Client: The target is a DUF1722 domain-containing protein from Fictibacillus, with the sequence MKKQAQQLWTIQKYNVMAKGYAHYKEVQGLLREASAEEDFAAVIEKIQYFEQLKYEKKAVINTLEHIWGYFKKQAEVEEKEAFFAALEEYRKNGDDFSSKPPAAPVSALHKLLEKYPSSYLEKSAFLKENLADDKLLCQP

The starting minibinder is MTMSAETRDLLEQVIDLMFIIDAGDDDASVRAARARYARAADRAIELARRDGDDELLDDLERAKRHVPNPSDGEADEVKERLSERFERDVEAAQ

Co-folded model of the target and the binder:
């Protein structure tokens, strides 16, 4: 169960953080104390529970800023301006709670990831969601 | 070539500790985990150097410089590299 819990956490860490920083801290605490198979099963269940929550705007902004940190030394001025413009629009006009991450700032981070690859971020479910791919999978 | 069983065990310990450390936290269990991390990393570096495994050596030294922190992309990158190396080595040893 340990490897499964670690793999799921790699995929879902930023989703959980974007739903509440306290939720992120709770999972980290469970992982730190885990030793038996039942402990790692409990970690997986907790992550899956938090996956079902809505994104909270304050937590999403915090998460976007953490992910921006991966790129801040490499990004060009125009890329930085585009990301922070999208972030500011979301801060002003975004819903307090949502079932989807905000399209514009996530799209800006996805473009940065295409130009400045990160194996870790490429596994992140929070970043894999984008409106273009969702259109291919959405059927009424 | 597969790594020694001792090196593989130390690499697993380093990776496991990278999942539980947060450099922003200062409670006793985090401090203990950081101390274990430093010891396991130093030992694994010794073995990587002995074996001439330059890629593993470089990644382990990056892991020492970049203690896990949610805002440190370098720590996440090296954790991913070490994890992939571990999984490849486990698969090859089966």
């Amino acid at each position: 169960m340990k490897k499964q819990a670690q793999q799921l956490w790699t995929i879902q860490k930023y989703n959980v953080m974007a739903k509440g920083y306290a939720h992120y801290k709770e999972v980290q605490g469970l992982l730190r104390e885990a030793s038996a198979e039942e402990d790692f099963a409990a970690v997986i269940e907790k992550i899956q529970y938090f996956e079902q929550l809505k994104y909270e705007k304050k937590a999403v902004i915090n998460t976007l800023e953490h992910i921006w940190g991966y790129f801040k030394k490499q990004a060009e001025v125009e890329e930085k301006e585009a990301f922070f413009a999208a972030l500011e629009e979301y801060r002003k006009n975004g819903d307090d709670f949502s079932s989807k991450p905000p399209a514009a700032p996530v799209s800006a981070l996805h473009k940065l990831l295409e130009k400045y690859p990160s194996s870790y971020l490429e596994k992140s479910a929070f970043l894999k969601e984008n409106l273009a791919d969702d259109k291919l999978l959405c059927q009424p | 070539m597969t790594m020694s069983a001792e090196t593989r065990d130390l690499l697993e310990q380093v990776i496991d500790l990278m999942f539980i450390i947060d450099a922003g936290d200062d409670d006793a269990s985090v401090r203990a985990a950081r101390a274990r991390y430093a010891r396991a990393a130093d030992r694994a570096i010794e073995l990587a150097r002995r074996d001439g495994d330059d890629e593993l050596l470089d990644d382990l030294e990056r892991a020492k410089r970049h203690v896990p922190n949610p805002s440190d992309g370098e720590a996440d990158e090296v954790k991913e590299r070490l994890s992939e190396r571990f999984e490849r080595d486990v698969e090859a040893a089966q």

Consultant: All the structures and binding effects I describe are computational predictions, not laboratory measurements.

Client: Do leucine in place of the binder's Asp22 and phenylalanine in place of Pro70 push predicted affinity up or down?

Consultant: Far down, with no reliable docking. In the starting design, Pro70 rests against the target's Tyr24, while Asp22 only grazes the target. Losing proline's rigidity may unsettle its loop, though either mutation could be responsible.

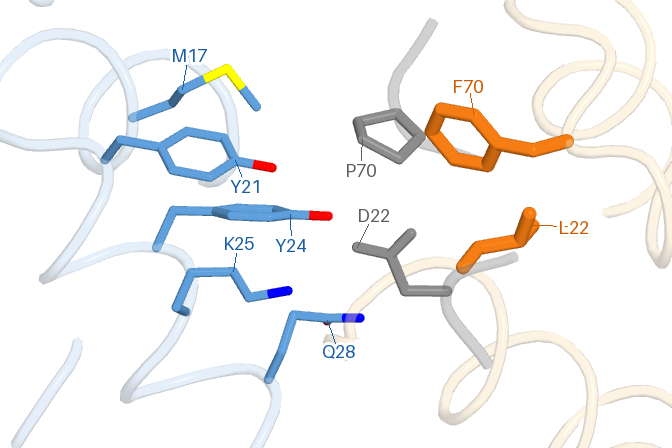
Leu22 and Phe70, overlaid on the earlier pose near target Tyr24 and Lys25, with old side chains gray, new ones orange and target residues blue. The close-ups each come from a single predicted structure, whose polar contacts are dashed; a bond that most other predictions lack is treated as absent in the text.

Client: Are phenylalanine in place of Ile20 and threonine in place of Val30 tolerated without loss of predicted affinity?

Consultant: No, the predicted loss is large, and the pose becomes uncertain. Both original residues pack against the target's Arg32, and Ile20 also meets its Leu31. A bulky ring and a polar hydroxyl may suit that greasy contact poorly.

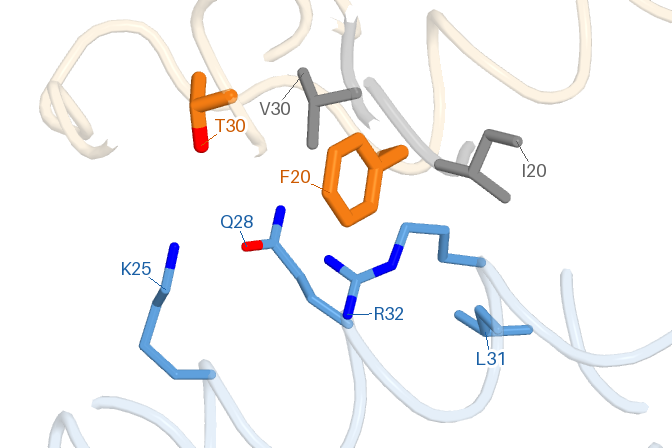
Phe20 and Thr30 beside target Leu31 and Arg32.

Client: Tighter or looser modelled binding with leucine in place of Phe19, alanine in place of Ser71, aspartate in place of Glu80 and methionine in place of Glu87?

Consultant: Looser in the model, and the binder shifts. Position 19 moves from the target's Gln6 to Gln28, and Ala71 cannot keep serine's hydrogen bond to target His66. Asp80 trades the salt bridge with target Lys123 for one with Lys13. Met87 reaches target Gln6, but the binder's Asp16 loses both Gln6 and Lys2. The new contacts apparently fail to repay the old.

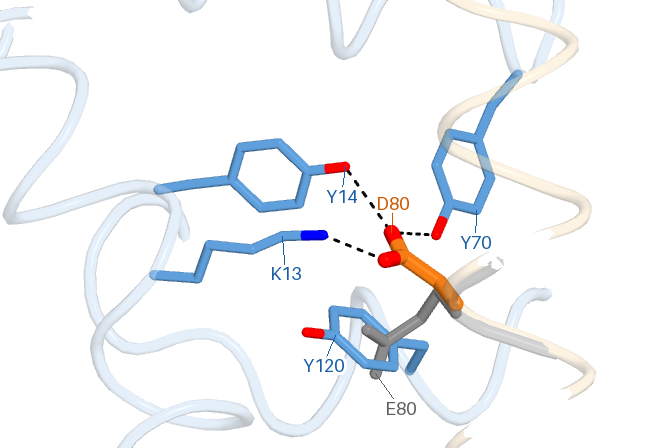
Asp80 near target Lys13, Tyr14 and Tyr70, with the old binder overlaid on the new pose.

Client: Which way does predicted affinity go with leucine in place of Phe19, glutamate in place of Asp76, arginine in place of Phe86 and valine in place of Glu87?

Consultant: Steeply down, and no dependable complex emerges. The incumbent's Asp76 pairs with target Lys13 and hydrogen-bonds to Tyr70, an arrangement a longer chain might disturb. Arg86 also puts positive charge where phenylalanine lies against target Lys3, which could repel it.

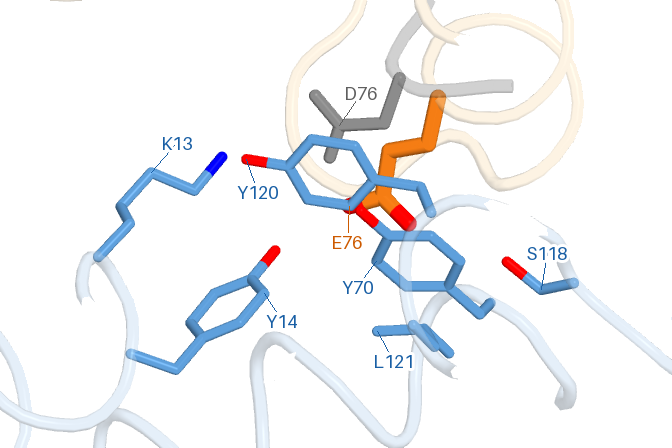
Glu76 overlaid on the earlier pose near target Lys13, Tyr70 and Tyr120.

Client: Does predicted affinity survive glutamate in place of Asp22 and aspartate in place of Ser71?

Consultant: Yes, it is even predicted to improve, so this becomes the incumbent. The longer Glu22 forms a salt bridge with target Lys25, which the binder's Asp25 gives up. Asp71 keeps the hydrogen bond to target His66, and the binder's Lys79 no longer sits close to the like-charged target Lys13. Extra negative charge plausibly suits this lysine-rich face.

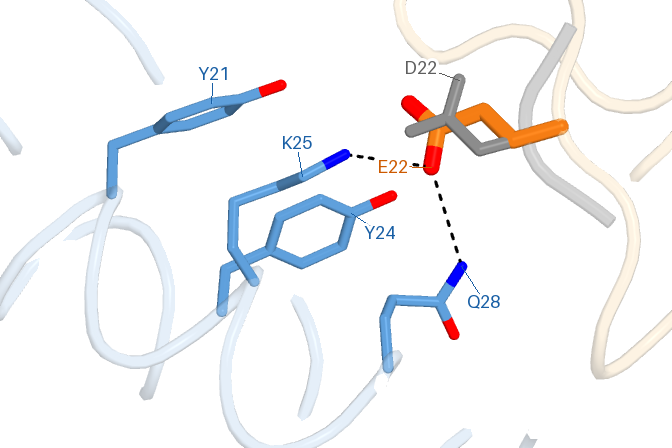
Glu22 beside target Tyr24 and Lys25.

Client: Is modelled binding tighter or looser with glutamine in place of both Asp76 and Lys79, methionine in place of Glu77 and valine in place of Glu80?

Consultant: Much looser in the model, without a trustworthy pose. This strips the fourth helix of acids that pair with target Lys13 and Lys123 and hydrogen-bond to Ser118 and Ser119. Their combined loss probably matters more than that of Lys79, which hardly reaches the target.

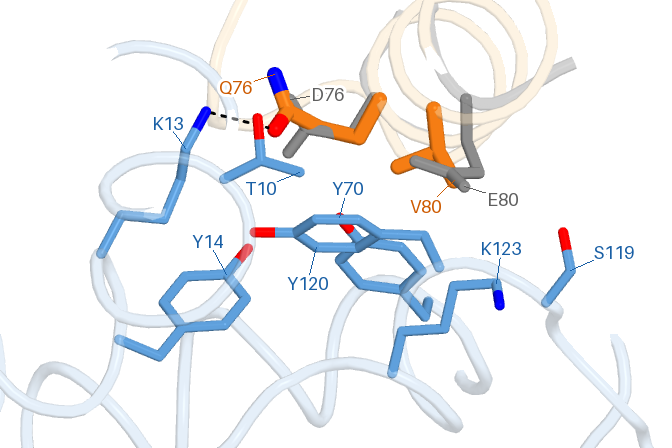
Gln76 and Val80 near target Lys13, Tyr70, Tyr120 and Lys123.

Client: I'd welcome your prediction for leucine in place of Glu12, asparagine in place of Ile20, arginine in place of Glu22 and glutamate in place of Asp25.

Consultant: Predicted affinity falls sharply, and the binder finds no convincing position. Leu12 cannot keep the salt bridge to target Lys2, Asn20 makes a greasy contact polar, and Arg22 reverses the charge facing target Lys25. Any of these could contribute.

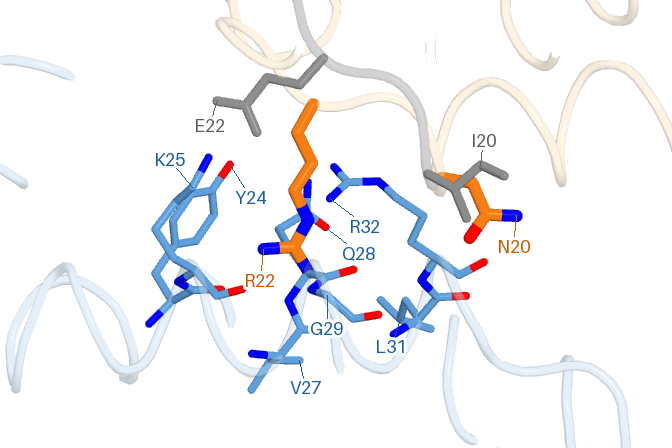
Asn20 and Arg22 overlaid on the earlier pose near target Lys25, Leu31 and Arg32.

Client: Does the model tolerate glutamine in place of Glu12, serine in place of Phe19, tyrosine in place of Asp25 and valine in place of Glu80?

Consultant: No, much of the predicted affinity goes, along with any clear pose. The acids that pair with target Lys2, Arg32 and Lys123 all become neutral, and serine is probably too small to replace the ring against target Gln6 and Trp9.

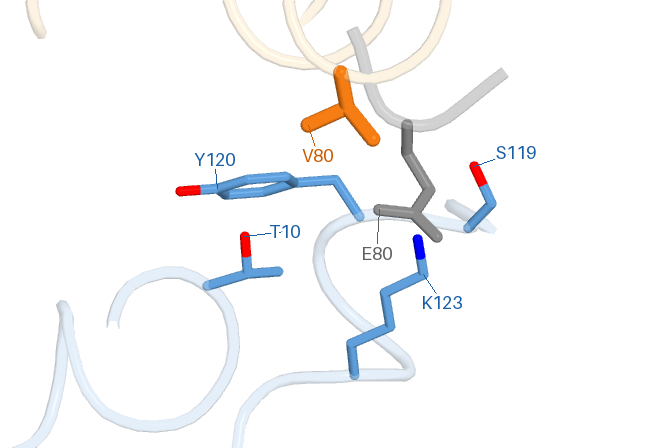
Val80 near target Ser119, Tyr120 and Lys123.

Client: Tighter or looser predicted binding after phenylalanine in place of Ala75 and asparagine in place of Asp76?

Consultant: Tighter, by prediction, and both mutations carry forward. Asn76 gives up the salt bridge to target Lys13 but still hydrogen-bonds to Tyr70 and packs against Tyr70 and Tyr120. The binder's Glu22 leaves target Lys25 for Lys13 and Trp9, and its Glu77 gains a hydrogen bond to the target's Tyr120 backbone. Shape may therefore matter more than charge at 76. Phe75 makes no lasting target contact, so its share is unclear.

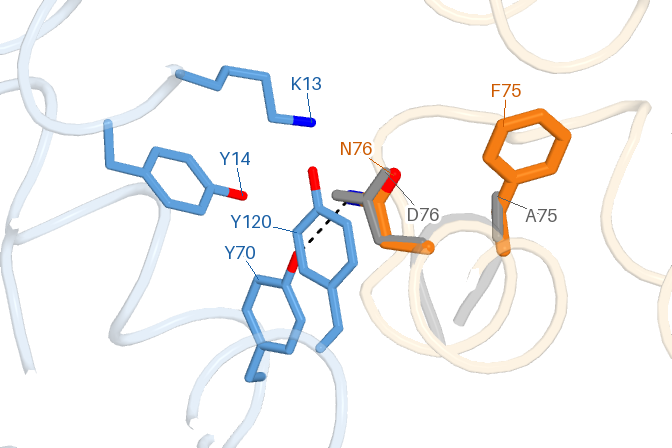
Asn76 and Phe75, with target Lys13, Tyr70 and Tyr120.

Client: Do valine in place of Glu22 and asparagine in place of Ala23 raise or lower predicted affinity?

Consultant: The prediction drops greatly, leaving the docking unresolved. Valine cannot reproduce glutamate's polar bonds to target Trp9 and Lys13, and asparagine may crowd the spot where Ala23 meets target Gln28.

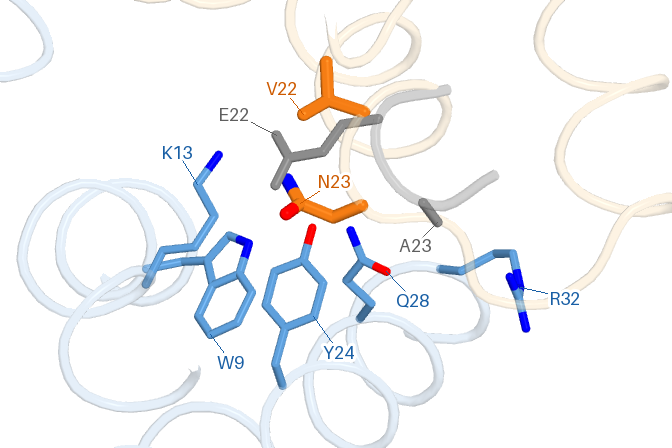
Asn23 and Val22 overlaid on the earlier pose near target Trp9, Lys13 and Gln28.

Client: Are aspartate in place of Glu77 and leucine in place of Glu84 tolerated in the prediction?

Consultant: Yes, with predicted affinity about unchanged, so the incumbent stays. Asp77 still hydrogen-bonds to target Ser118 and the backbone of Ser119 and Tyr120. Leu84 loses a salt bridge to target Lys123, and the binder's Phe19 and Glu22 slip off target Trp9, at little apparent net cost.

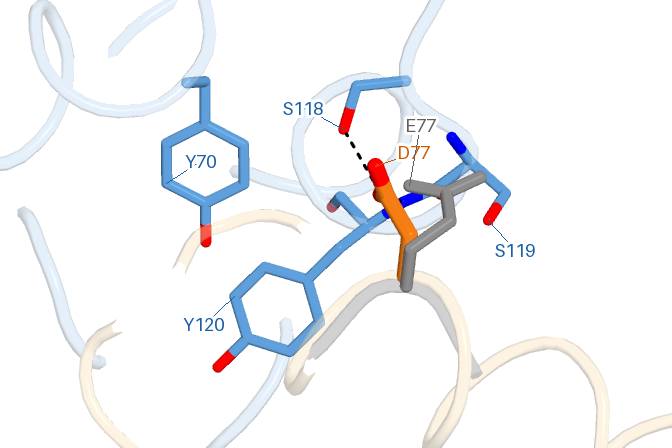
Asp77 beside target Ser118, Ser119 and Tyr120.

Client: Is binding expected to tighten or loosen with methionine in place of Lys79 and aspartate in place of Glu84?

Consultant: It is expected to loosen greatly. Yet Met79 removes a like charge near target Lys13 and packs against Tyr120, while Asp84 keeps the bridge to target Lys123. The binder's Glu22 loses target Trp9, but that also happens in the previous candidate, so the contacts don't explain this drop.

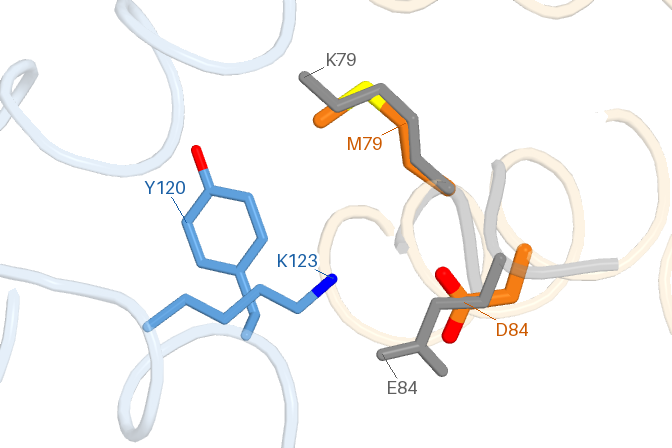
Asp84 and Met79 near target Tyr120 and Lys123.

Client: What is your view of arginine in place of Phe19 and tyrosine in place of Ile20: predicted affinity up or down?

Consultant: Well down in the prediction, with no credible binding mode. The original pair lays hydrophobic surface against target Gln6, Trp9 and Arg32. Arginine brings positive charge to an already positive face, and tyrosine may be too large for isoleucine's place.

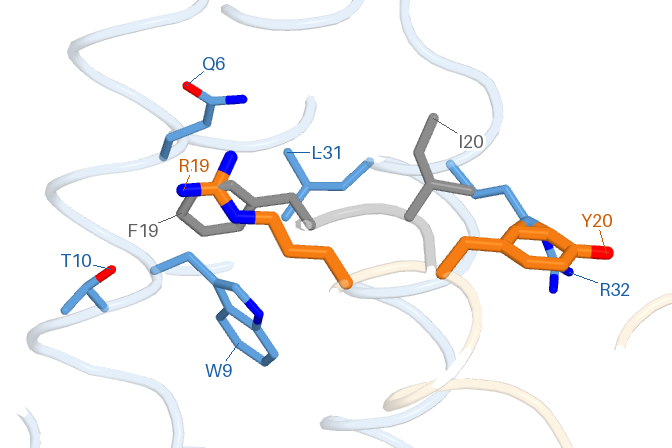
Arg19 and Tyr20 near target Gln6, Trp9 and Arg32.

Client: Can the binder take serine in place of Phe19 and glutamate in place of Ala23 without losing predicted affinity?

Consultant: No, the computed loss is severe and the placement uncertain. Serine removes the ring against target Gln6 and Trp9, while glutamate needs more room than alanine beside target Gln28. Adding an acid is apparently not enough in itself.

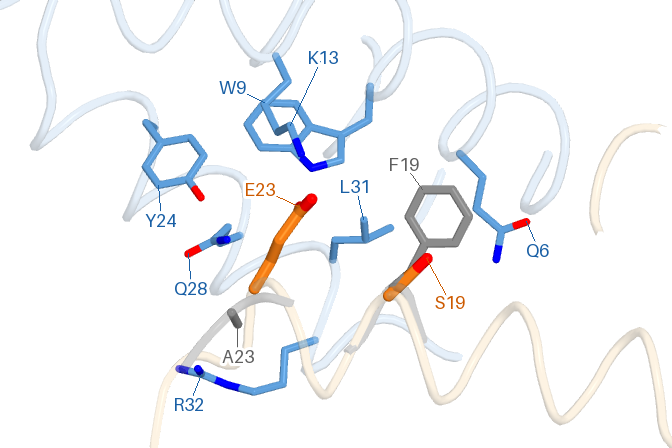
Glu23 and Ser19 overlaid on the earlier pose near target Gln6, Trp9 and Gln28.

Client: Tighter or looser in the model with arginine in place of Ser29, proline in place of Gly73, alanine in place of Val78 and tyrosine in place of Phe86?

Consultant: Tighter, the model says, making this the incumbent. Ser29 only brushes target Arg32, whereas Arg29 forms a salt bridge with target Glu33. Pro73 settles against target Gly69 and Tyr70, and the binder's nearby Asp71 gains target Lys13 and Tyr14. Tyr86 keeps the packing on target Lys3, and Ala78 has no steady contact. The new pairings and a stiffer backbone may all help, but the credit cannot be divided.

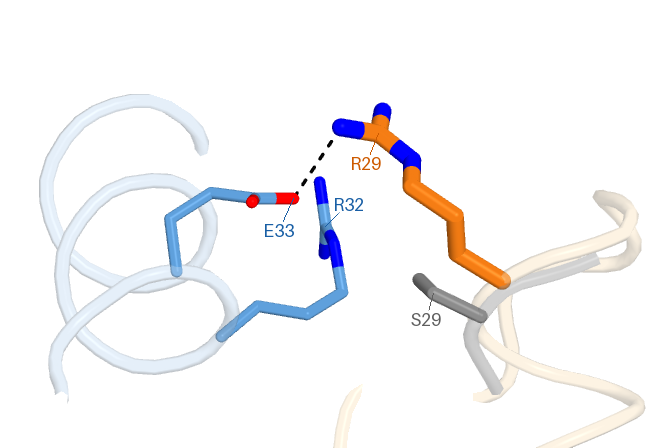
Arg29 beside target Arg32 and Glu33.

Client: Where does predicted affinity head with aspartate in place of both Ile20 and Glu80, alanine in place of Val30 and leucine in place of Asn76?

Consultant: A long way down in the model. Asp20 and Ala30 both lose their packing on target Arg32. Leu76 keeps target Tyr120 but loses Tyr70, and the shorter Asp80 touches target Lys123 without a salt bridge. Small gains elsewhere seem unable to offset these losses.

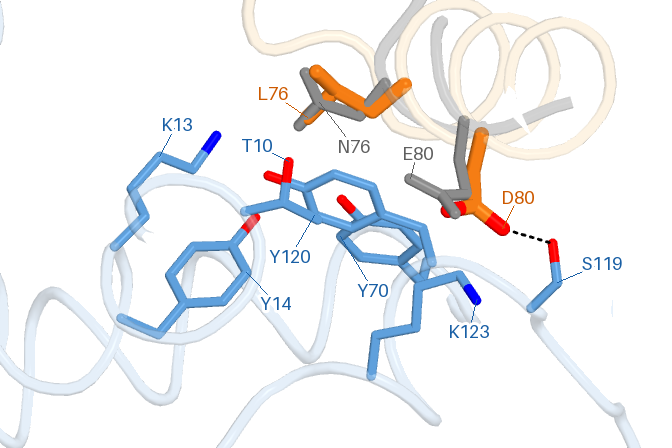
Asp80 and Leu76 near target Tyr70, Tyr120 and Lys123.

Client: Does modelled affinity hold up with methionine in place of Val30 and tyrosine in place of Glu80?

Consultant: No, it is predicted to fall. Met30 still packs against target Arg32, but Tyr80 loses the salt bridge to target Lys123 and the contact with Tyr120. The binder's Asp71 also loses its bridge to target Lys13. I suspect the missing charge pairs, though neither mutation is isolated.

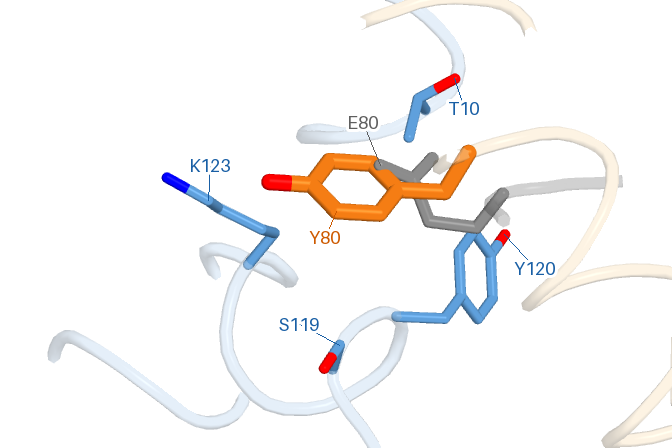
Tyr80 near target Ser119, Tyr120 and Lys123.

Client: Tighter or looser predicted binding with methionine in place of Glu12, alanine in place of Arg29, glycine in place of Val30 and asparagine in place of Asp71?

Consultant: Far looser by prediction, with no well-defined complex. These mutations remove the partners of target Lys2, Glu33 and Lys13, plus the valine against Arg32. Glycine may also destabilize the binder's second helix.

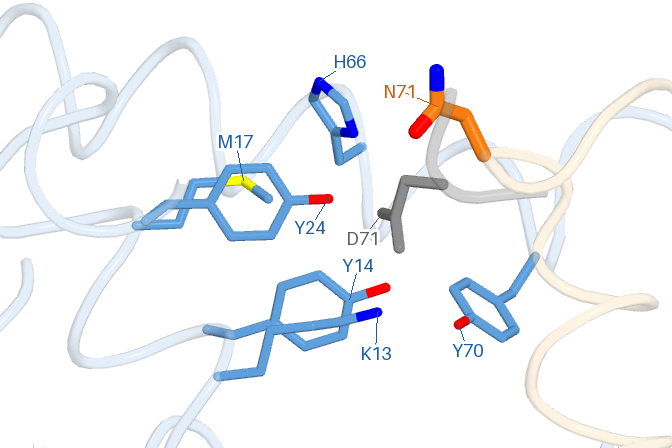
Asn71 overlaid on the earlier pose near target Lys13, Tyr14 and His66.

Client: Which design comes out best overall?

Consultant: The incumbent carrying Glu22, Arg29, Asp71, Pro73, Phe75, Asn76, Ala78 and Tyr86. It is predicted to bind far better than the start, with a confidently modelled interface. Its sequence is MTMSAETRDLLEQVIDLMFIIEAGDDDARVRAARARYARAADRAIELARRDGDDELLDDLERAKRHVPNPDDPEFNEAKERLSERYERDVEAAQ

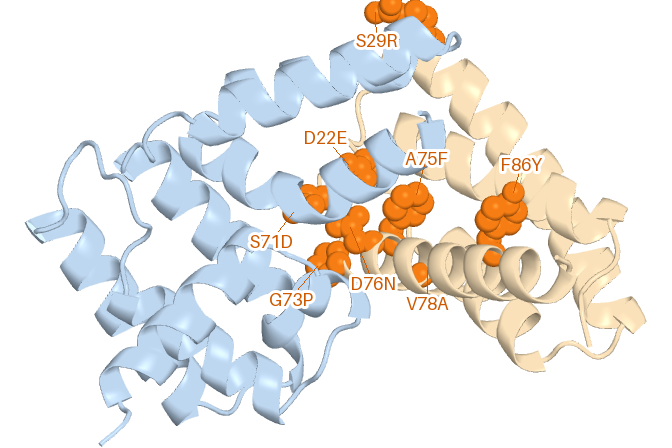
The final complex, with the target pale blue, the binder pale orange and side chains that differ from the start as orange spheres.

Client: What does this target want from a binder?

Consultant: The predictions favor acids facing its positive residues: binder Glu12 and Asp16 at target Lys2, Asp25 at Lys25 and Arg32, Asp71 at Lys13, and Glu80 at Lys123. Binder Glu22 adds a hydrogen bond to target Trp9, while the positive Arg29 suits target Glu33.

They also favor well-fitted packing: binder Phe19 on target Gln6 and Trp9, Ile20 and Val30 on Arg32, a small Ala23 at Gln28, Pro73 on Gly69 and Tyr70, and an aromatic ring at 86 on Lys3. Binder position 76 suits a short polar side chain that hydrogen-bonds to target Tyr70, and 77 takes either acid beside target Ser118.

They discourage stripping several acids at once, putting arginine at binder positions 19 or 22, and replacing Phe19, Ile20, Val30 or Glu80. Since every candidate combines mutations, each single-position preference remains an inference.